Biochemist: The target is a helix-turn-helix transcriptional regulator from Streptomyces.

Target sequence: MPRVIPPDPRLLERRRRIAAQIRAARLHANLSQQDVIRRTGMDRSAYQDVEAGRTSPLLDNLLRISDAIGVPLSDLVREEGPPASGSP

Starting nanobody, numbered sequentially along the chain: QVQLVESGGSLVQPGGSLRLSCAASGRGVSDLTIGWFRQAPGKEREFVAAIGWSNGRTNYADSAKGRFTLSRDNTKNTVYLQMNSLKPDDTAVYYCAADYSRYLVRDAEAYFYWGQGTQVTVSS

Here is the predicted structure of the unmutated complex.
């Protein structure tokens, strides 16, 4: 019997935030979506879904996107640091 | 999760001044880029200005240069938009927005977190 893990709202929020960061990096590099699609070899709709936060891309696709844009992967996936010791 | 609350919008006369505030709360606030956007009735949302929280770098729309100034108060986790020489064309709902990108982009779709907006009306 397959098990379905309910969507984690925080996971979905983090996905959408990363998608927005990818879009920001692309725009900063003065690249169109078509430029990134061409450089990565990704399917057009698959890339568009990544930037819209609709899918969870494979790590290799994130690496290809970072190479296509010319930034390290860390720029695309940056999140806040952990809270200070003793904080919730 | 980051929450943004704008304040300071009001009715002012042409030529007047107004200071908007964007109070940020949540995790990682010091890593944010804060952008200001505005939307007049029947128009698309328009970039006004952006500031990087940690480094203080700014990017202003042409319509804001020379009249609007961004500043920040790290002790209050608040960014201010000082608006001088206001014109009727500045009438809009002003939104602050945030993202962890440090690129100060003008595109609203690059910003993930959004406030509820504050109304600025410039009218005699």
């Amino acid at each position: 019997m397959p098990r379905v893990i309910p969507p984690d709202p925080r996971l979905l929020e983090r996905r959408r935030r990363i998608a927005a960061q990818i879009r920001a990096a692309r725009l900063h590099a003065n690249l169109s979506q078509q430029d990134v699609i061409r450089r990565t070899g990704m399917d057009r709709s698959a890339y568009q879904d990544v930037e819209a936060g609709r899918t969870s891309p494979l790590l290799d696709n994130l690496l290809r996107i970072s190479d296509a844009i010319g930034v390290p992967l860390s720029d695309l996936v940056r999140e806040e640091g952990p809270p200070a010791s003793g904080s919730p | 999760q980051v929450q943004l609350v704008e304040s300071g919008g009001s009715l002012v006369q042409p030529g007047g001044s107004l200071r908007l505030s964007c109070a940020a709360s949540g995790r990682g606030v010091s890593d944010l880029t804060i952008g200001w956007f505005r939307q007049a009735p029947g128009k698309e949302r328009e970039f006004v200005a952006a500031i990087g929280w940690s480094n203080g770098r700014t990017n202003y729309a042409d319509s804001a240069k020379g009249r609007f100034t961004l500043s920040r108060d790290n002790t209050k986790n608040t960014v201010y938009l000082q608006m001088n020489s206001l014109k009727p064309d500045d009438t809009a709902v002003y939104y602050c927005a945030a993202d962890y990108s440090r690129y100060l982009v003008r595109d609203a779709e690059a910003y993930f977190y959004w406030g509820q907006g504050t109304q600025v009306t410039v009218s005699s």

Structural biologist: Every structure and effect here is predicted, and none comes from a binding measurement.

Biochemist: The first design makes two substitutions in the binder's CDR3, D107P and F112M. The starting nanobody is our baseline, and it has no reliable pose, so the old contacts are unknown. How does this design rank against it?

Structural biologist: Below the baseline in predicted binding. Its position on the target is also uncertain, so contacts offer no explanation.

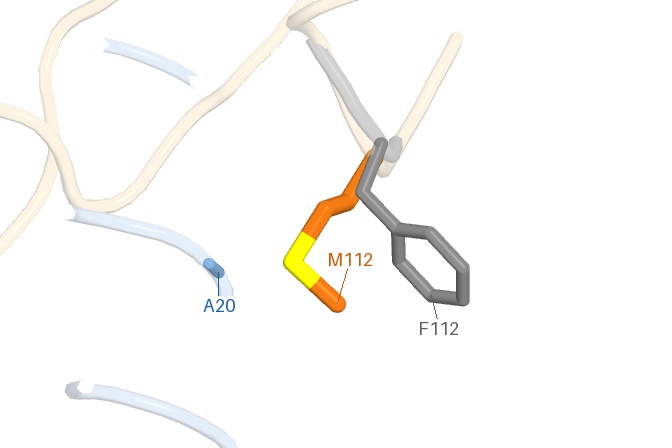
F112M near target A20, with the old binder laid onto the new pose, the old side chain gray, the new one orange and target residues blue. Here and below, any dashes link polar atoms that lie close in one sampled model; the description keeps to bonds found in a majority of the models.

Biochemist: Next, D99S and Y103S put serines at two CDR3 positions with no known partners. Which binds more strongly, design or baseline?

Structural biologist: The baseline, by prediction. There is still no dependable pose, and the two effects cannot be separated.

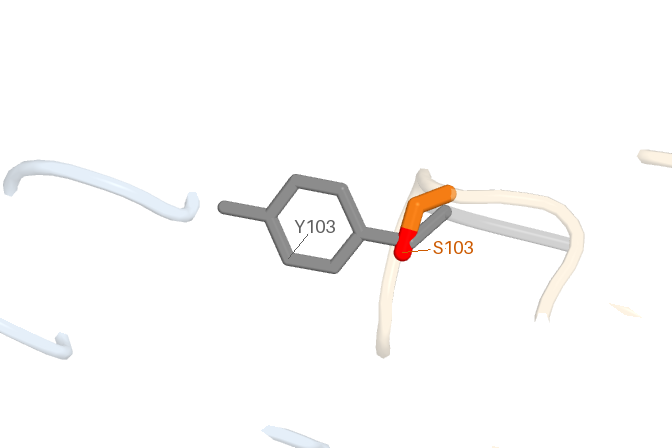
Y103S, with the old binder laid onto the new pose and no target residue near enough to draw.

Biochemist: Is the binder improved by D31K in CDR1 with S101N in CDR3? Again, the old contacts are unknown.

Structural biologist: It appears not; predicted binding worsens. Reversing one charge and enlarging a polar side chain leaves the pose unresolved.

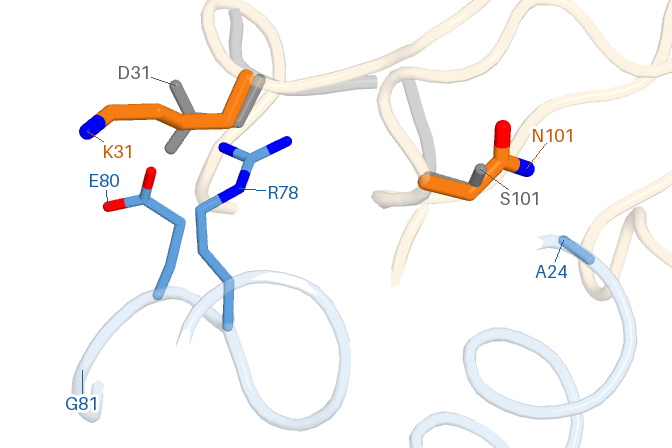
D31K and S101N, with target A24, R78, E80 and G81.

Biochemist: Does S101W, a large aromatic in place of that same serine, leave binding intact?

Structural biologist: No, it is expected to impair binding. Tryptophan offers plenty of surface to bury, but no convincing fit emerges.

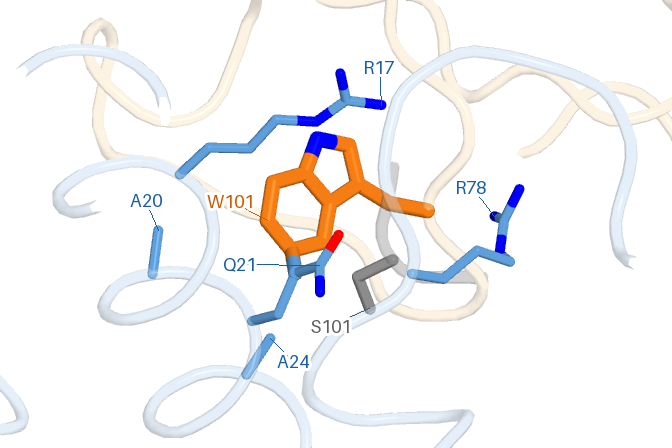
S101W, with target R17, A20, Q21, A24 and R78.

Biochemist: What is the net effect of R106P, at another CDR3 residue we cannot yet place?

Structural biologist: A net loss in computed binding. Proline restricts the backbone and a charge disappears, but without a trustworthy pose I cannot say which matters.

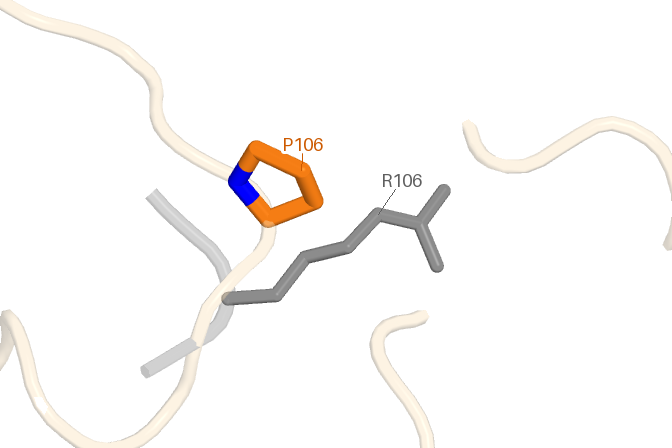
R106P, with no target residue near enough to draw.

Biochemist: If the baseline acquires D107Y, replacing an acid whose contacts remain unknown, which way does binding move?

Structural biologist: Downward, the predictions suggest. The binding mode stays undefined, so the cause is unclear.

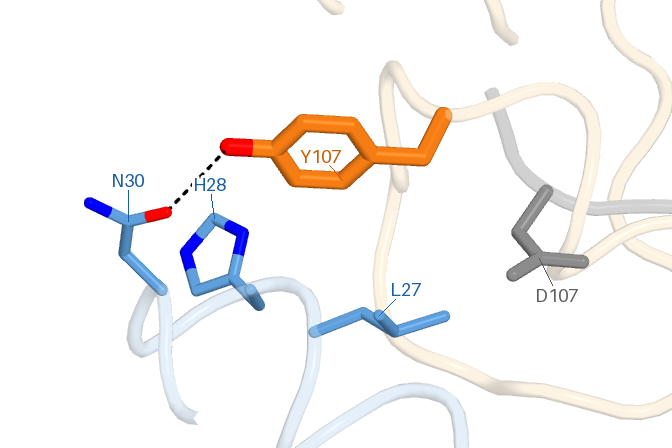
D107Y, with target L27, H28 and N30.

Biochemist: D99V replaces another CDR3 acid without known partners. Where does it rank?

Structural biologist: Above the baseline in predicted binding, so it becomes the new baseline. A credible pose appears, with binder V99 resting against target A20. Alanine offers an acid nothing to pair with, so a compact hydrophobic side chain probably suits this helical surface better.

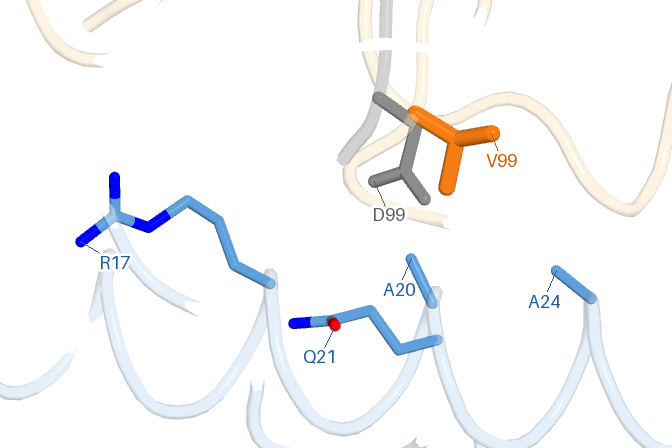
D99V, with target R17, A20, Q21 and A24.

Biochemist: Now V99Y enlarges the side chain touching target A20. Which is the stronger binder?

Structural biologist: The baseline, by a large predicted margin, and the pose becomes uncertain again. Tyrosine may be too bulky here. Taken with the original aspartate, this suggests the position needs to be both small and nonpolar.

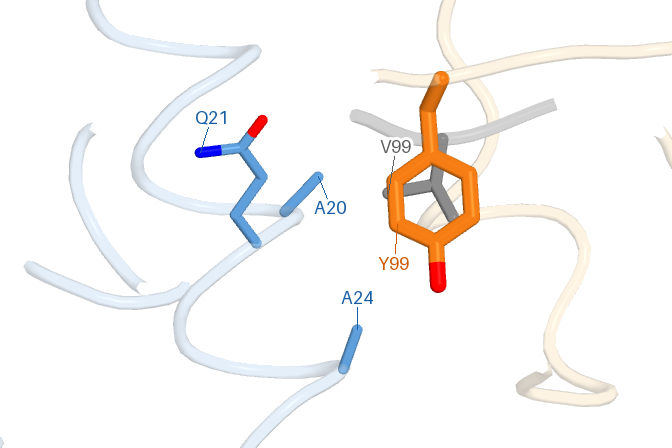
V99Y, with target A20, Q21 and A24.

Biochemist: In the baseline, binder D107 lies against target L27, and binder F112 against target E13, R16, R17 and A20. Do D107N and F112D improve things?

Structural biologist: It appears so; predicted binding strengthens, and both are carried forward. N107 only grazes target L27, while D112 forms a salt bridge with target R23. The pose shifts: binder R27 leaves target E80 and pairs with E13, and binder D31 pairs with target R17 and hydrogen-bonds to the E80 backbone. Better charge matching is a plausible reason, though neither substitution can take the credit alone.

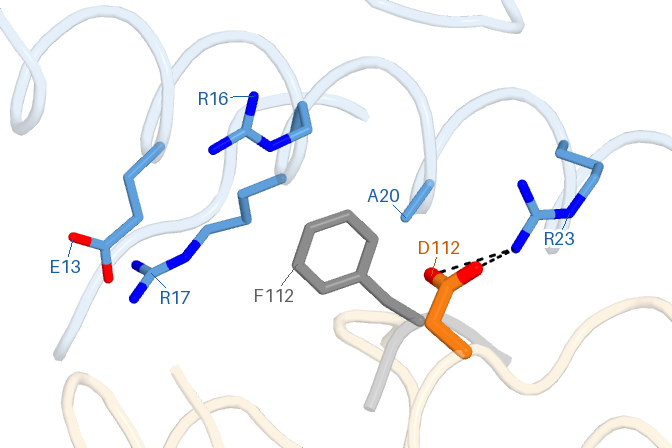
F112D, with target E13, R16, R17, A20 and R23.

Biochemist: Binder S101 just brushes target Q21 and A24. Does S101A leave binding intact?

Structural biologist: Yes, and it is predicted to improve it, so we keep it. A101 and binder Y103 now sit against target Q21. Binder R102 gives up its salt bridge to target D75, hydrogen-bonding instead to Q21 through its own backbone and to the backbone of target R78. Binder D31 loses its bond to the E80 backbone. Dropping the hydroxyl may let the loop settle closer. That would fit the earlier results with the larger asparagine and tryptophan, although those lacked a reliable pose.

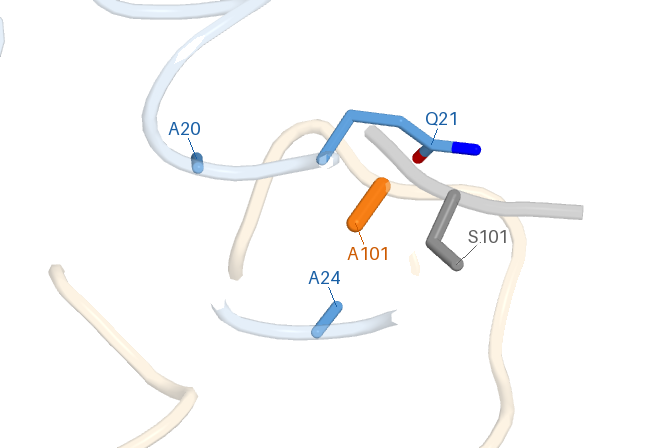
S101A, with target A20, Q21 and A24.

Biochemist: Binder R102 has those two hydrogen bonds and lies against target R78 despite their like charges, while binder D112 pairs with target R23. What is the net effect of R102K and D112G?

Structural biologist: A net loss in modelled binding. K102 still touches target R78 and bridges to D75, but lacks both hydrogen bonds, and G112 makes no lasting contact. Binder E109 also loses its salt bridge to target R26, and binder V105 comes off target L27. A few new contacts elsewhere apparently fail to compensate, and either substitution could be responsible.

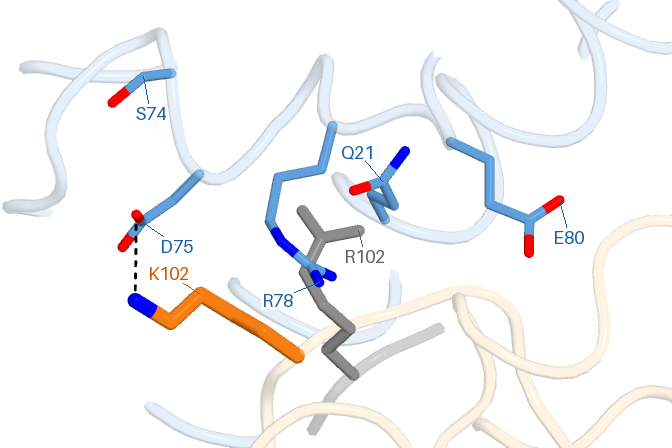
R102K, with target Q21, S74, D75, R78 and E80.

Biochemist: Binder D31 pairs with target R17 and touches E80. Binder Y103 covers target Q21, A24, A25 and H28. With D31E and Y103S, which way would binding move?

Structural biologist: Sharply downward, by prediction. E31 retains the salt bridge and adds a hydrogen bond to the target E80 backbone. S103 reaches only A24 and H28, and binder R102 loses both hydrogen bonds. I suspect the missing ring, since serine cannot cover as much helix, but this pair does not isolate it.

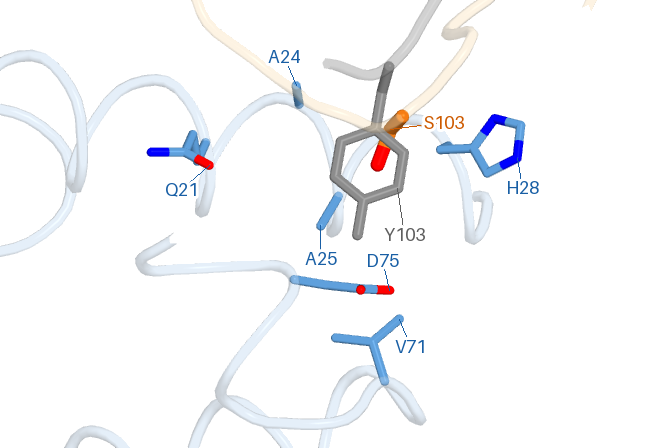
Y103S, with target Q21, A24, A25, H28, V71 and D75.

Biochemist: Binder V105, in CDR3, nestles against target A24 and L27. How does V105F rank?

Structural biologist: Far below the baseline in predicted binding, with no dependable pose left. Both side chains are hydrophobic, so size or shape is the likely problem: the ring may not fit where valine does.

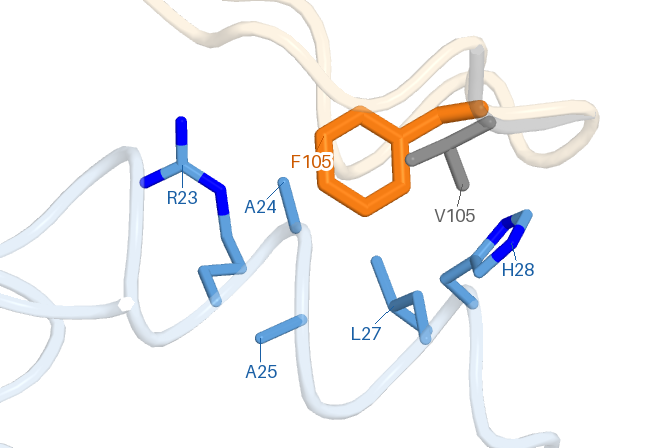
V105F laid onto the earlier design's pose, with target R23, A24, A25, L27 and H28.

Biochemist: D31R reverses the charge on the binder residue that pairs with target R17 and touches E80. Which binds more strongly?

Structural biologist: The baseline is predicted to. R31 gains a salt bridge with target E80, but puts a positive charge beside R17. With both charges nearby, this position seems better used to complement the arginine.

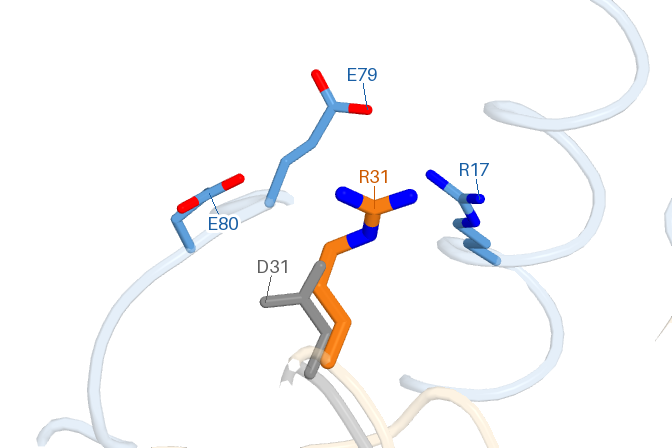
D31R, with target R17, E79 and E80.

Biochemist: Y103H puts a smaller ring where tyrosine covers target Q21, A24, A25 and H28. Is that an improvement?

Structural biologist: It appears not; computed binding worsens. H103 touches target A25, H28 and D75, but leaves Q21 and A24. Binder R102 trades its two hydrogen bonds for the D75 salt bridge, and binder E109 no longer pairs with target R26. As the serine design hints, tyrosine may both cover the helix and help position its neighbour.

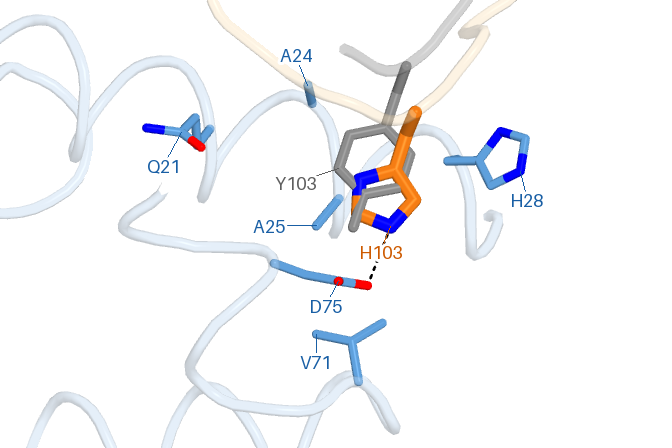
Y103H, with target Q21, A24, A25, H28, V71 and D75.

Biochemist: Neither binder I34 in CDR1 nor G52 in CDR2 touches the target consistently. Do I34V and G52R leave binding intact?

Structural biologist: Yes, and predicted binding improves, so both join the baseline. V34 stays clear of the target, while R52 forms a salt bridge with target E80, and binder R102 now rests against target Q21. The new charge pair is the likeliest reason, and it leaves binder D31 in place. An indirect contribution from V34 remains possible.

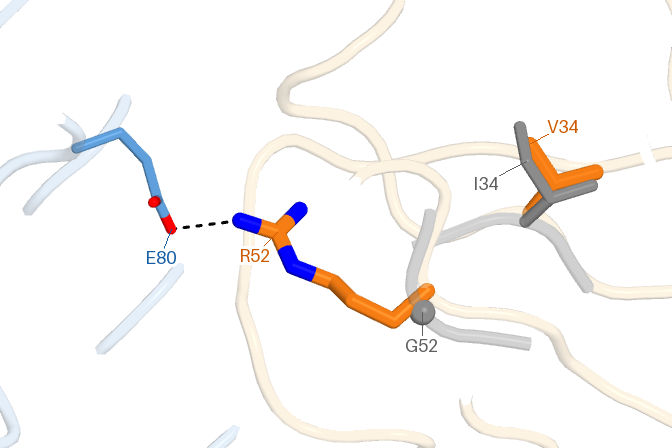
G52R and I34V, with target E80.

Biochemist: Binder G28 in CDR1 only skims target R17, and binder R106 has no persistent contact. What is the net effect of G28S and R106P?

Structural biologist: A net gain in predicted binding, and both are kept. S28 still just skims R17, and P106 has no steady partner. Binder V105 moves from target A24 to H28, but the contacts explain little. Both substitutions restrict backbone freedom and might steady the loops. R106P alone is unfavourable in the starting nanobody, so either context matters or G28S supplies the gain.

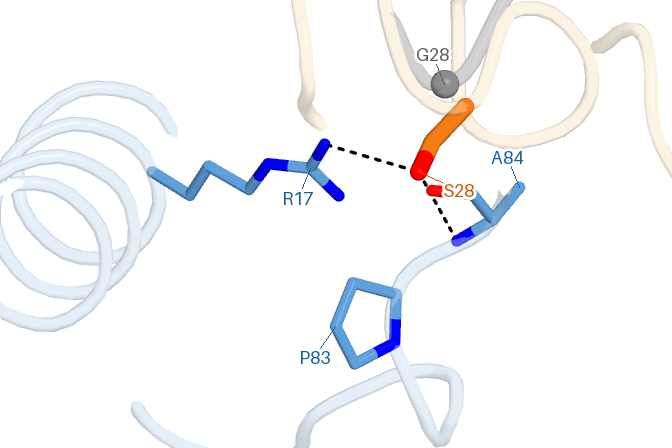
G28S, with target R17, P83 and A84.

Biochemist: Which design is best overall?

Structural biologist: That last one, carrying G28S, I34V, G52R, D99V, S101A, R106P, D107N and F112D. It is predicted to bind far better than the start, and its modelled interface is well defined.

Final sequence: QVQLVESGGSLVQPGGSLRLSCAASGRSVSDLTVGWFRQAPGKEREFVAAIRWSNGRTNYADSAKGRFTLSRDNTKNTVYLQMNSLKPDDTAVYYCAAVYARYLVPNAEAYDYWGQGTQVTVSS

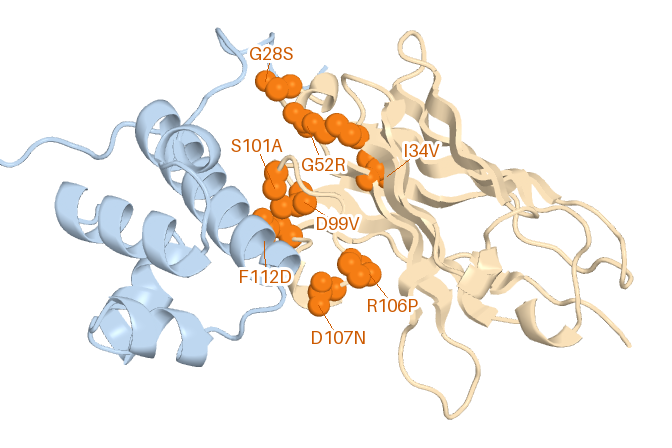
The whole final complex, with the target pale blue, the binder pale orange and the side chains that differ from the start as orange spheres.

Biochemist: So what does this target want from a binder?

Structural biologist: The predictions favor a CDR3 fitted closely along the target helix from R17 to H28. Binder Y103 spreads a large ring over target Q21, A24, A25 and H28, and binder Y100 lies against target R17. Binder V105 contacts target L27 and H28, with N107 also on L27. Positions 99 and 101 do best with small nonpolar side chains, though neither is a main contact in the final model.

Around that core, they favor complementary charges. Binder D31, E109 and D112 pair with target R17, R26 and R23, respectively. Binder R27 pairs with target E13, and binder R52 and R102 with target E80. Backbone hydrogen bonds add support, from binder R102 to target Q21 and from binder E109 and A110 to target R23. R102 also bonds to the backbone of target D75 and R78.

The predictions argue against bulky aromatics at binder positions 99, 101 and 105, a smaller residue at 103, and a positive charge at 31. Even a new salt bridge can accompany weaker predicted binding when it displaces better interactions.